Side-chain replacements in a nanobody directed at a bacterial glyoxalase-family protein

The target was a bacterial protein containing a glyoxalase/fosfomycin resistance/dioxygenase domain, with this sequence: MKIVTSLSFKGECRAAFDFYAQVLGGKVTAAYPFGEGPPDMPVDPKYKDWLMHAWLEVGDQAIMGADLPPEFAPNIDKPKNGFDVTYHTDDPAEARRVFDALSDGGKVGTPFAETFWSPGYGNLTDKFGIPWMINTTPKQA

The binder was a nanobody of 113 residues, which began as: DVQLQASGGGSVQAGGSLRLSCVASQNIENFLVLGWYRQVPGSQRERVALIYLSYTNYAGSVEGRFTISRDNAKNSIYLQMNNLKPEDSAVYYCRAWNGEDYWGQGTQVTVSS

The site on the target included a proline-rich loop running from F34 to P42, strand residues such as Y32, M52, H53 and L68, and F72 on a helix. Numbering here is sequential along each chain and follows no antibody convention. All structures were predicted, and every outcome came from comparing computed interfaces, with nothing measured. Each variant was built on and compared with the best design so far, which we'll call the parent sequence.

The first replacement was L50I, in the binder's CDR2, where leucine rested against target P42. When it was introduced, the predicted complex was about as tight as before. Isoleucine reached target M41 and F72 as well as P42, but the wider contact brought no clear benefit, and leucine stayed.

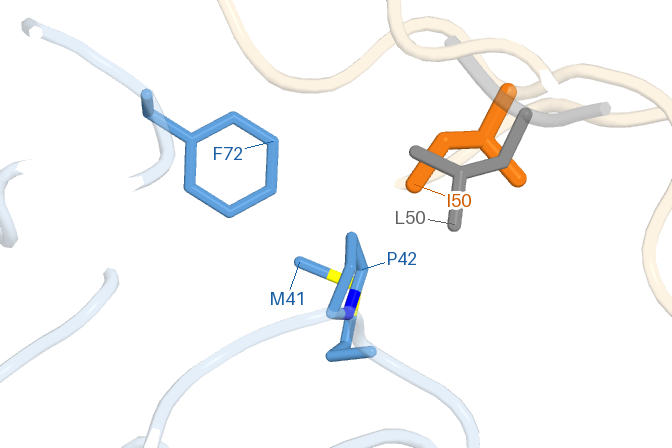
L50I, with the old side chain in gray, the new one in orange, and target M41, P42 and F72 in blue. In every panel, a dashed line is a polar contact in that particular model; only those that persist from model to model count as bonds in the text.

Also in CDR2, Y52D replaced a tyrosine that lay against target F34, M41, M52 and F72 and hydrogen-bonded to the backbone of target M52. The modelled complex with this variant held together far less tightly than with the parent sequence. No reliable pose emerged, so there were no new contacts to inspect. A short, charged aspartate was probably a poor match for such nonpolar surroundings.

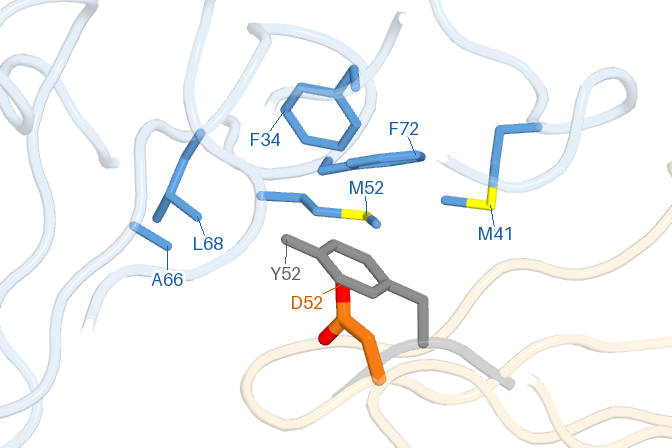
Y52D, shown with target F34, M41, M52, A66, L68 and F72.

Y52W exchanged that same tyrosine, among the target's phenylalanines and methionines, for tryptophan. Seemingly, this variant's predicted affinity was higher than that of the parent sequence. Tryptophan kept the old contacts, including the hydrogen bond, and added target A66, L68 and P69. Nearby, binder Y55 reached target A73, while binder N57 met target F72 and bonded to the backbone of E71. The larger ring likely filled the hydrophobic patch more completely. Y52W was carried forward.

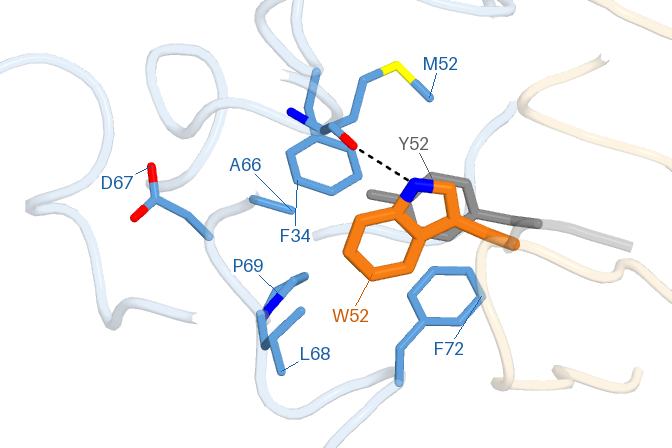
Y52W, shown with target F34, M52, A66, L68, P69 and F72.

Y55F removed the hydroxyl from a CDR2 tyrosine that touched target L68, F72 and A73. By prediction, the variant probably bound about equally well. Phenylalanine kept the same neighbors, although binder W52 lost target A66 and binder N57 lost its bond to target E71. The hydroxyl appeared to matter little, and the parent sequence was unchanged.

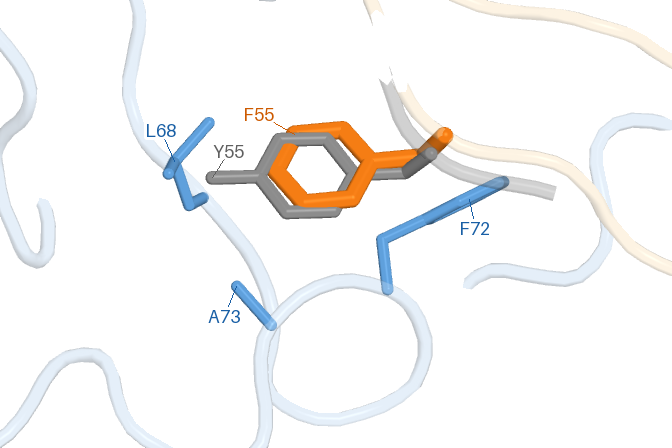
Y55F, shown with target L68, F72 and A73.

Over in CDR3, W97V replaced a tryptophan that lay across target G37, P38 and M52. Put simply, it made the modelled binder stick less tightly. Valine touched only P38, and binder V33 lost its own contact with that proline. A small side chain presumably could not span the gap between the target's loop and strand.

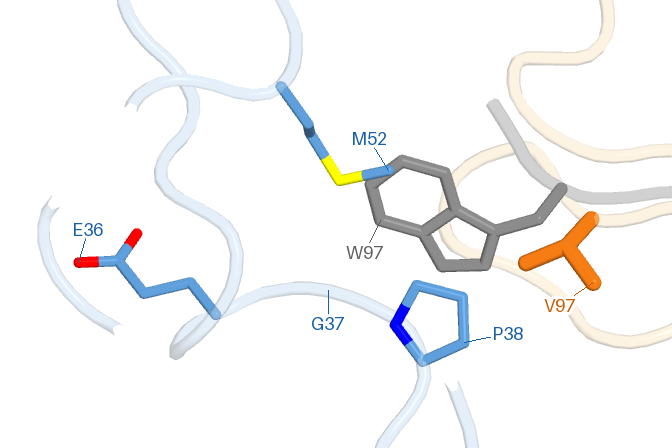
W97V, shown with target E36, G37, P38 and M52.

W97M put a long, flexible side chain in place of the same ring over target G37, P38 and M52. Applied to the parent sequence, it was predicted to disfavor binding. Methionine also reached only P38, and binder V33 again let go of that residue. This suggested that the position needed a broad, flat surface as well as hydrophobicity, and tryptophan stayed.

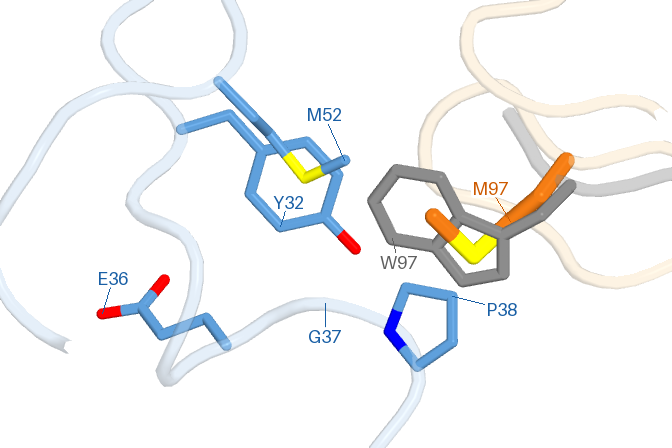
W97M, shown with target Y32, E36, G37, P38 and M52.

D101L changed a CDR3 aspartate that had no consistent contact with the target. When it was introduced, the predicted complex was tighter. Leucine settled against target P39, and the polar contacts rearranged. Target D40 lost its hydrogen bond with binder Y37 and its salt bridge with binder R95, while binder R47 and R95 bonded to the backbones of target D40 and P39, respectively. Covering the proline and engaging the backbone apparently outweighed those losses. D101L joined Y52W in the parent sequence.

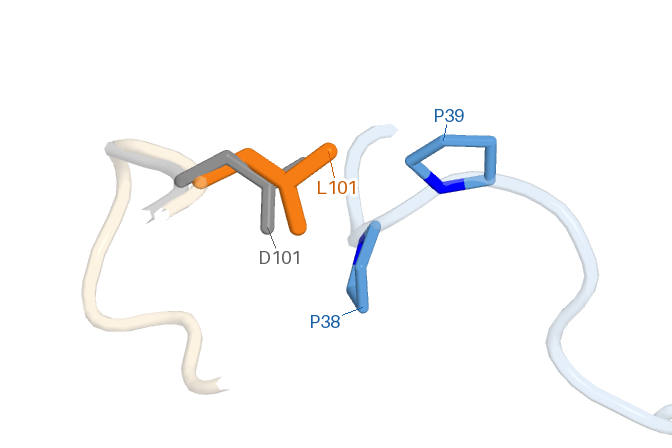
D101L, shown with target P38 and P39.

W97V was then made in this new background, where the tryptophan still touched target G37, P38 and M52. The computed complex with the variant was far less tight than with the parent sequence. Valine again kept only P38, and binder V33 lost it. The new backbone bonds from binder R47 and R95 also gave way to the earlier contacts with target D40. The tryptophan may have been supporting the rearranged grip on the loop.

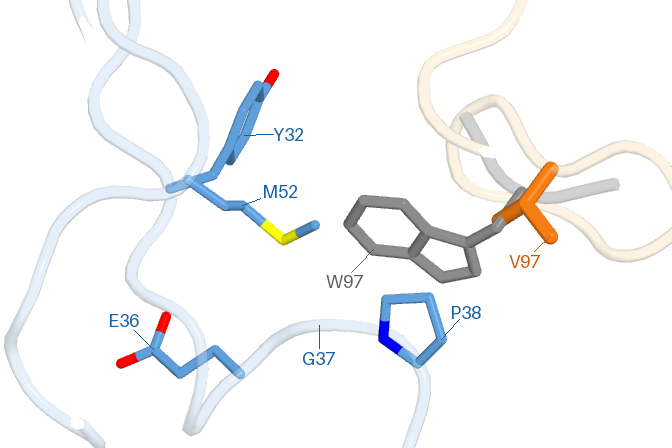
W97V, shown with target Y32, E36, G37, P38 and M52.

The next variant was Y55W/N57M/G99P. Binder Y55 had touched target L68, F72 and A73, binder N57 had touched target P42 and F72 and bonded to the E71 backbone, and binder G99 had no stable partner. Seemingly, the variant's computed affinity was lower than that of the parent sequence. The tryptophan kept target L68 and F72, the methionine met M41, P42 and F72, and the proline met Y32. Among other shifts, binder R95 and L101 both lost target P39, which may have contributed. No single replacement could be blamed, and the set was dropped.

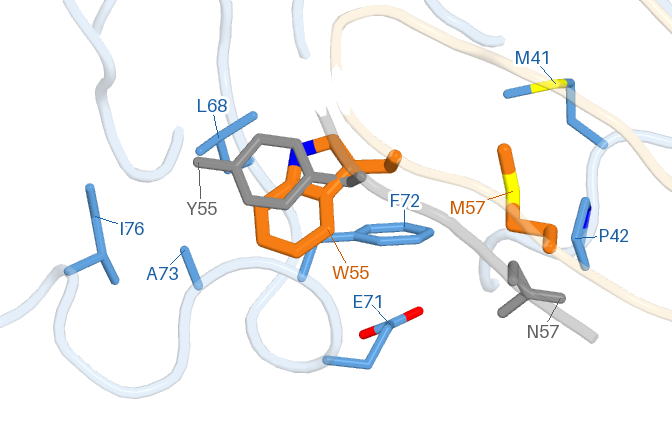
Y55W and N57M, shown with target M41, P42, L68, E71, F72 and A73.

In CDR1, V33Q replaced a valine that sat against target P38 and M41. Going by the prediction, this variant probably bound worse. Glutamine touched the same residues, while binder L50 gained target M41 and binder R47 lost its bond to the target D40 backbone. A polar amide between proline and methionine may have given up water without finding a compensating partner.

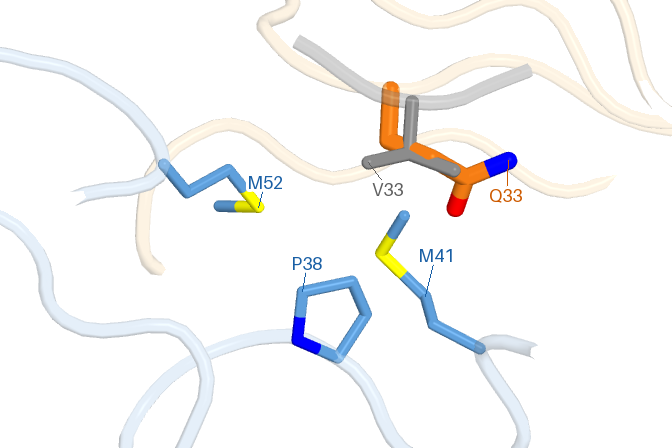
V33Q, shown with target P38, M41 and M52.

Y55V returned to the tyrosine beside target L68, F72 and A73. Put simply, the binder was now expected to stick less tightly. Valine retained only F72, and the bonds from binder R47 and N57 to the target backbone disappeared. It was probably too short to cover this surface.

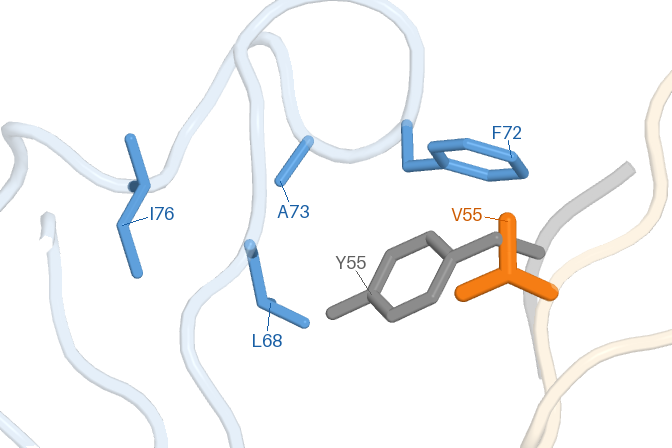
Y55V, shown with target L68, F72, A73 and I76.

Y55L placed leucine where that tyrosine met target L68, F72 and A73. Applied to the parent sequence, it was roughly neutral for predicted binding. Leucine held both L68 and F72, though binder L32 lost target Y32. Taken with the phenylalanine and valine variants, this suggested that nonpolar reach mattered more here than aromaticity. Tyrosine was retained.

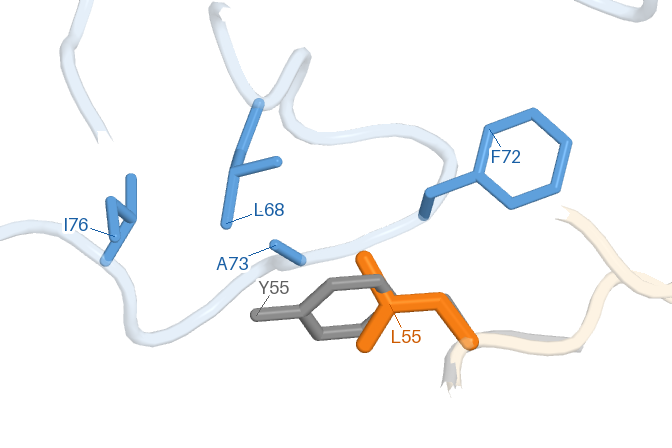
Y55L, shown with target L68, F72, A73 and I76.

L50F enlarged a CDR2 leucine that by now touched target P42 and F72. When it was introduced, the modelled complex was weaker. Phenylalanine added target M41, and the earlier polar contacts with target D40 returned. However, binder Y55 lost target A73, and binder N57 lost target E71 and F72. The ring may have crowded its CDR2 neighbors out of position.

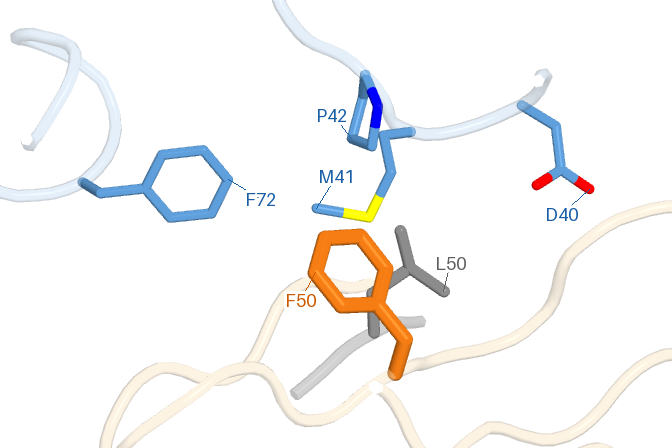
L50F, shown with target D40, M41, P42 and F72.

L53R/N57M/R95N changed CDR2 and CDR3 together. Binder L53 had only grazed target A66 and L68, binder N57 had contacted target P42, F72 and the E71 backbone, and binder R95 had bonded to the backbone of target P39. Seemingly, this variant's predicted affinity was higher than that of the parent sequence. The methionine lay against target M41, P42 and F72, whereas the new arginine merely brushed S6, S8, A66 and L68, and the new asparagine hardly reached P38. In the binder's framework, Y37 now met target P39 and bonded to its backbone, and R47 leaned on target D40. Some CDR2 contacts went, including that of binder Y55 with target L68. Better packing along the target loop was a plausible reason for the gain, but no replacement was tested alone. All three were carried forward.

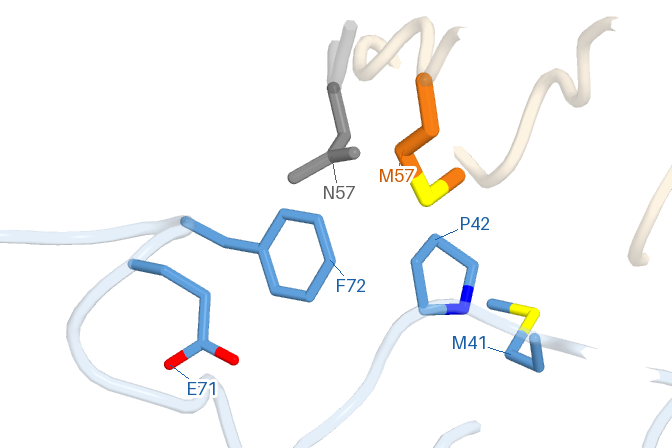
N57M, shown with target M41, P42, E71 and F72.

R53F then replaced the arginine that skimmed target S6, S8, A66 and L68. The variant's computed affinity seemed lower than that of the parent sequence. Phenylalanine rested on target M64 instead. A flexible, polar side chain may have been more at home near the serines, although such light contacts did not really explain the result.

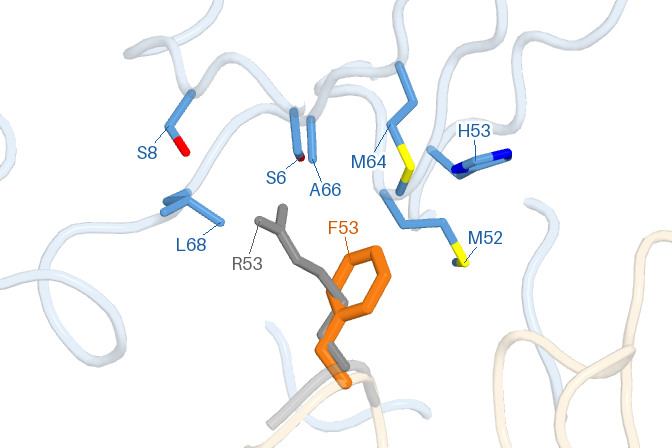
R53F, shown with target S6, S8, M64, A66 and L68.

V33W/M57I/W97L altered all three CDRs. Binder V33 had touched target P38 and M41, binder M57 had touched target M41, P42 and F72, and binder W97 had spread over target Y32, E36, G37, P38 and M52. As modelled, the variant probably bound far worse. The new tryptophan added target M52, but the isoleucine lost M41 and the leucine kept only M52. Binder L50 and W52 also lost target M41, and binder W103 took over from L101 at target P39. The result fitted the earlier costs of removing W97, though the other replacements could have contributed.

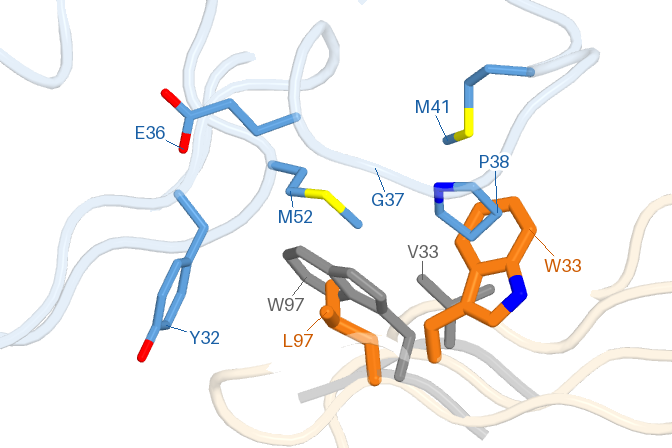
W97L and V33W, shown with target Y32, E36, G37, P38, M41 and M52.

The best design overall therefore carried Y52W/L53R/N57M/R95N/D101L. Its interface was confidently modelled, and it was predicted to bind far better than the starting nanobody.

Its sequence was: DVQLQASGGGSVQAGGSLRLSCVASQNIENFLVLGWYRQVPGSQRERVALIWRSYTMYAGSVEGRFTISRDNAKNSIYLQMNNLKPEDSAVYYCNAWNGELYWGQGTQVTVSS

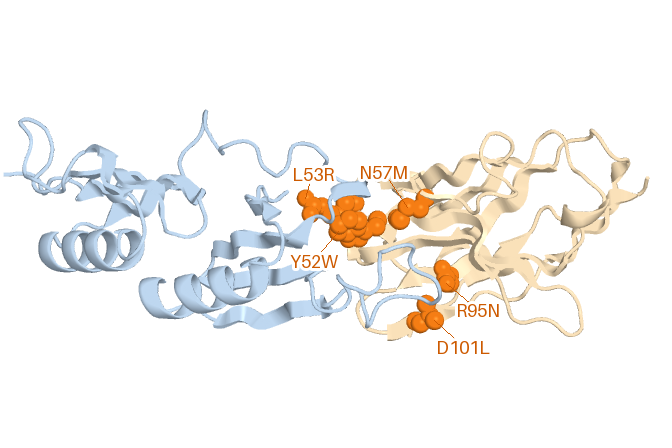
The whole final complex, with the target in pale blue, the binder in pale orange, and the side chains that differ from the start as orange spheres.

So what did this target want from a binder? The predictions favored two broad aromatic anchors: binder W52 in the hydrophobic patch around target F34, M52, L68 and F72, and binder W97 bridging the target's loop and M52. Along that loop, they favored nonpolar side chains of moderate size on the binder, with valine at 33, leucine or isoleucine at 50 and leucine at 101. Framework Y37 and R47 supplied hydrogen bonds to the target backbone, while the salt bridge to target D40 appeared dispensable. Binder position 55 accepted tyrosine, phenylalanine or leucine, and binder R53, M57 and N95 were favored as a set.

The predictions argued against aspartate at binder position 52, smaller aliphatic side chains at 97, glutamine at 33, valine at 55, and phenylalanine at 50 or 53. They favored hydrophobic side chains sized to each part of the surface over simply adding bulk.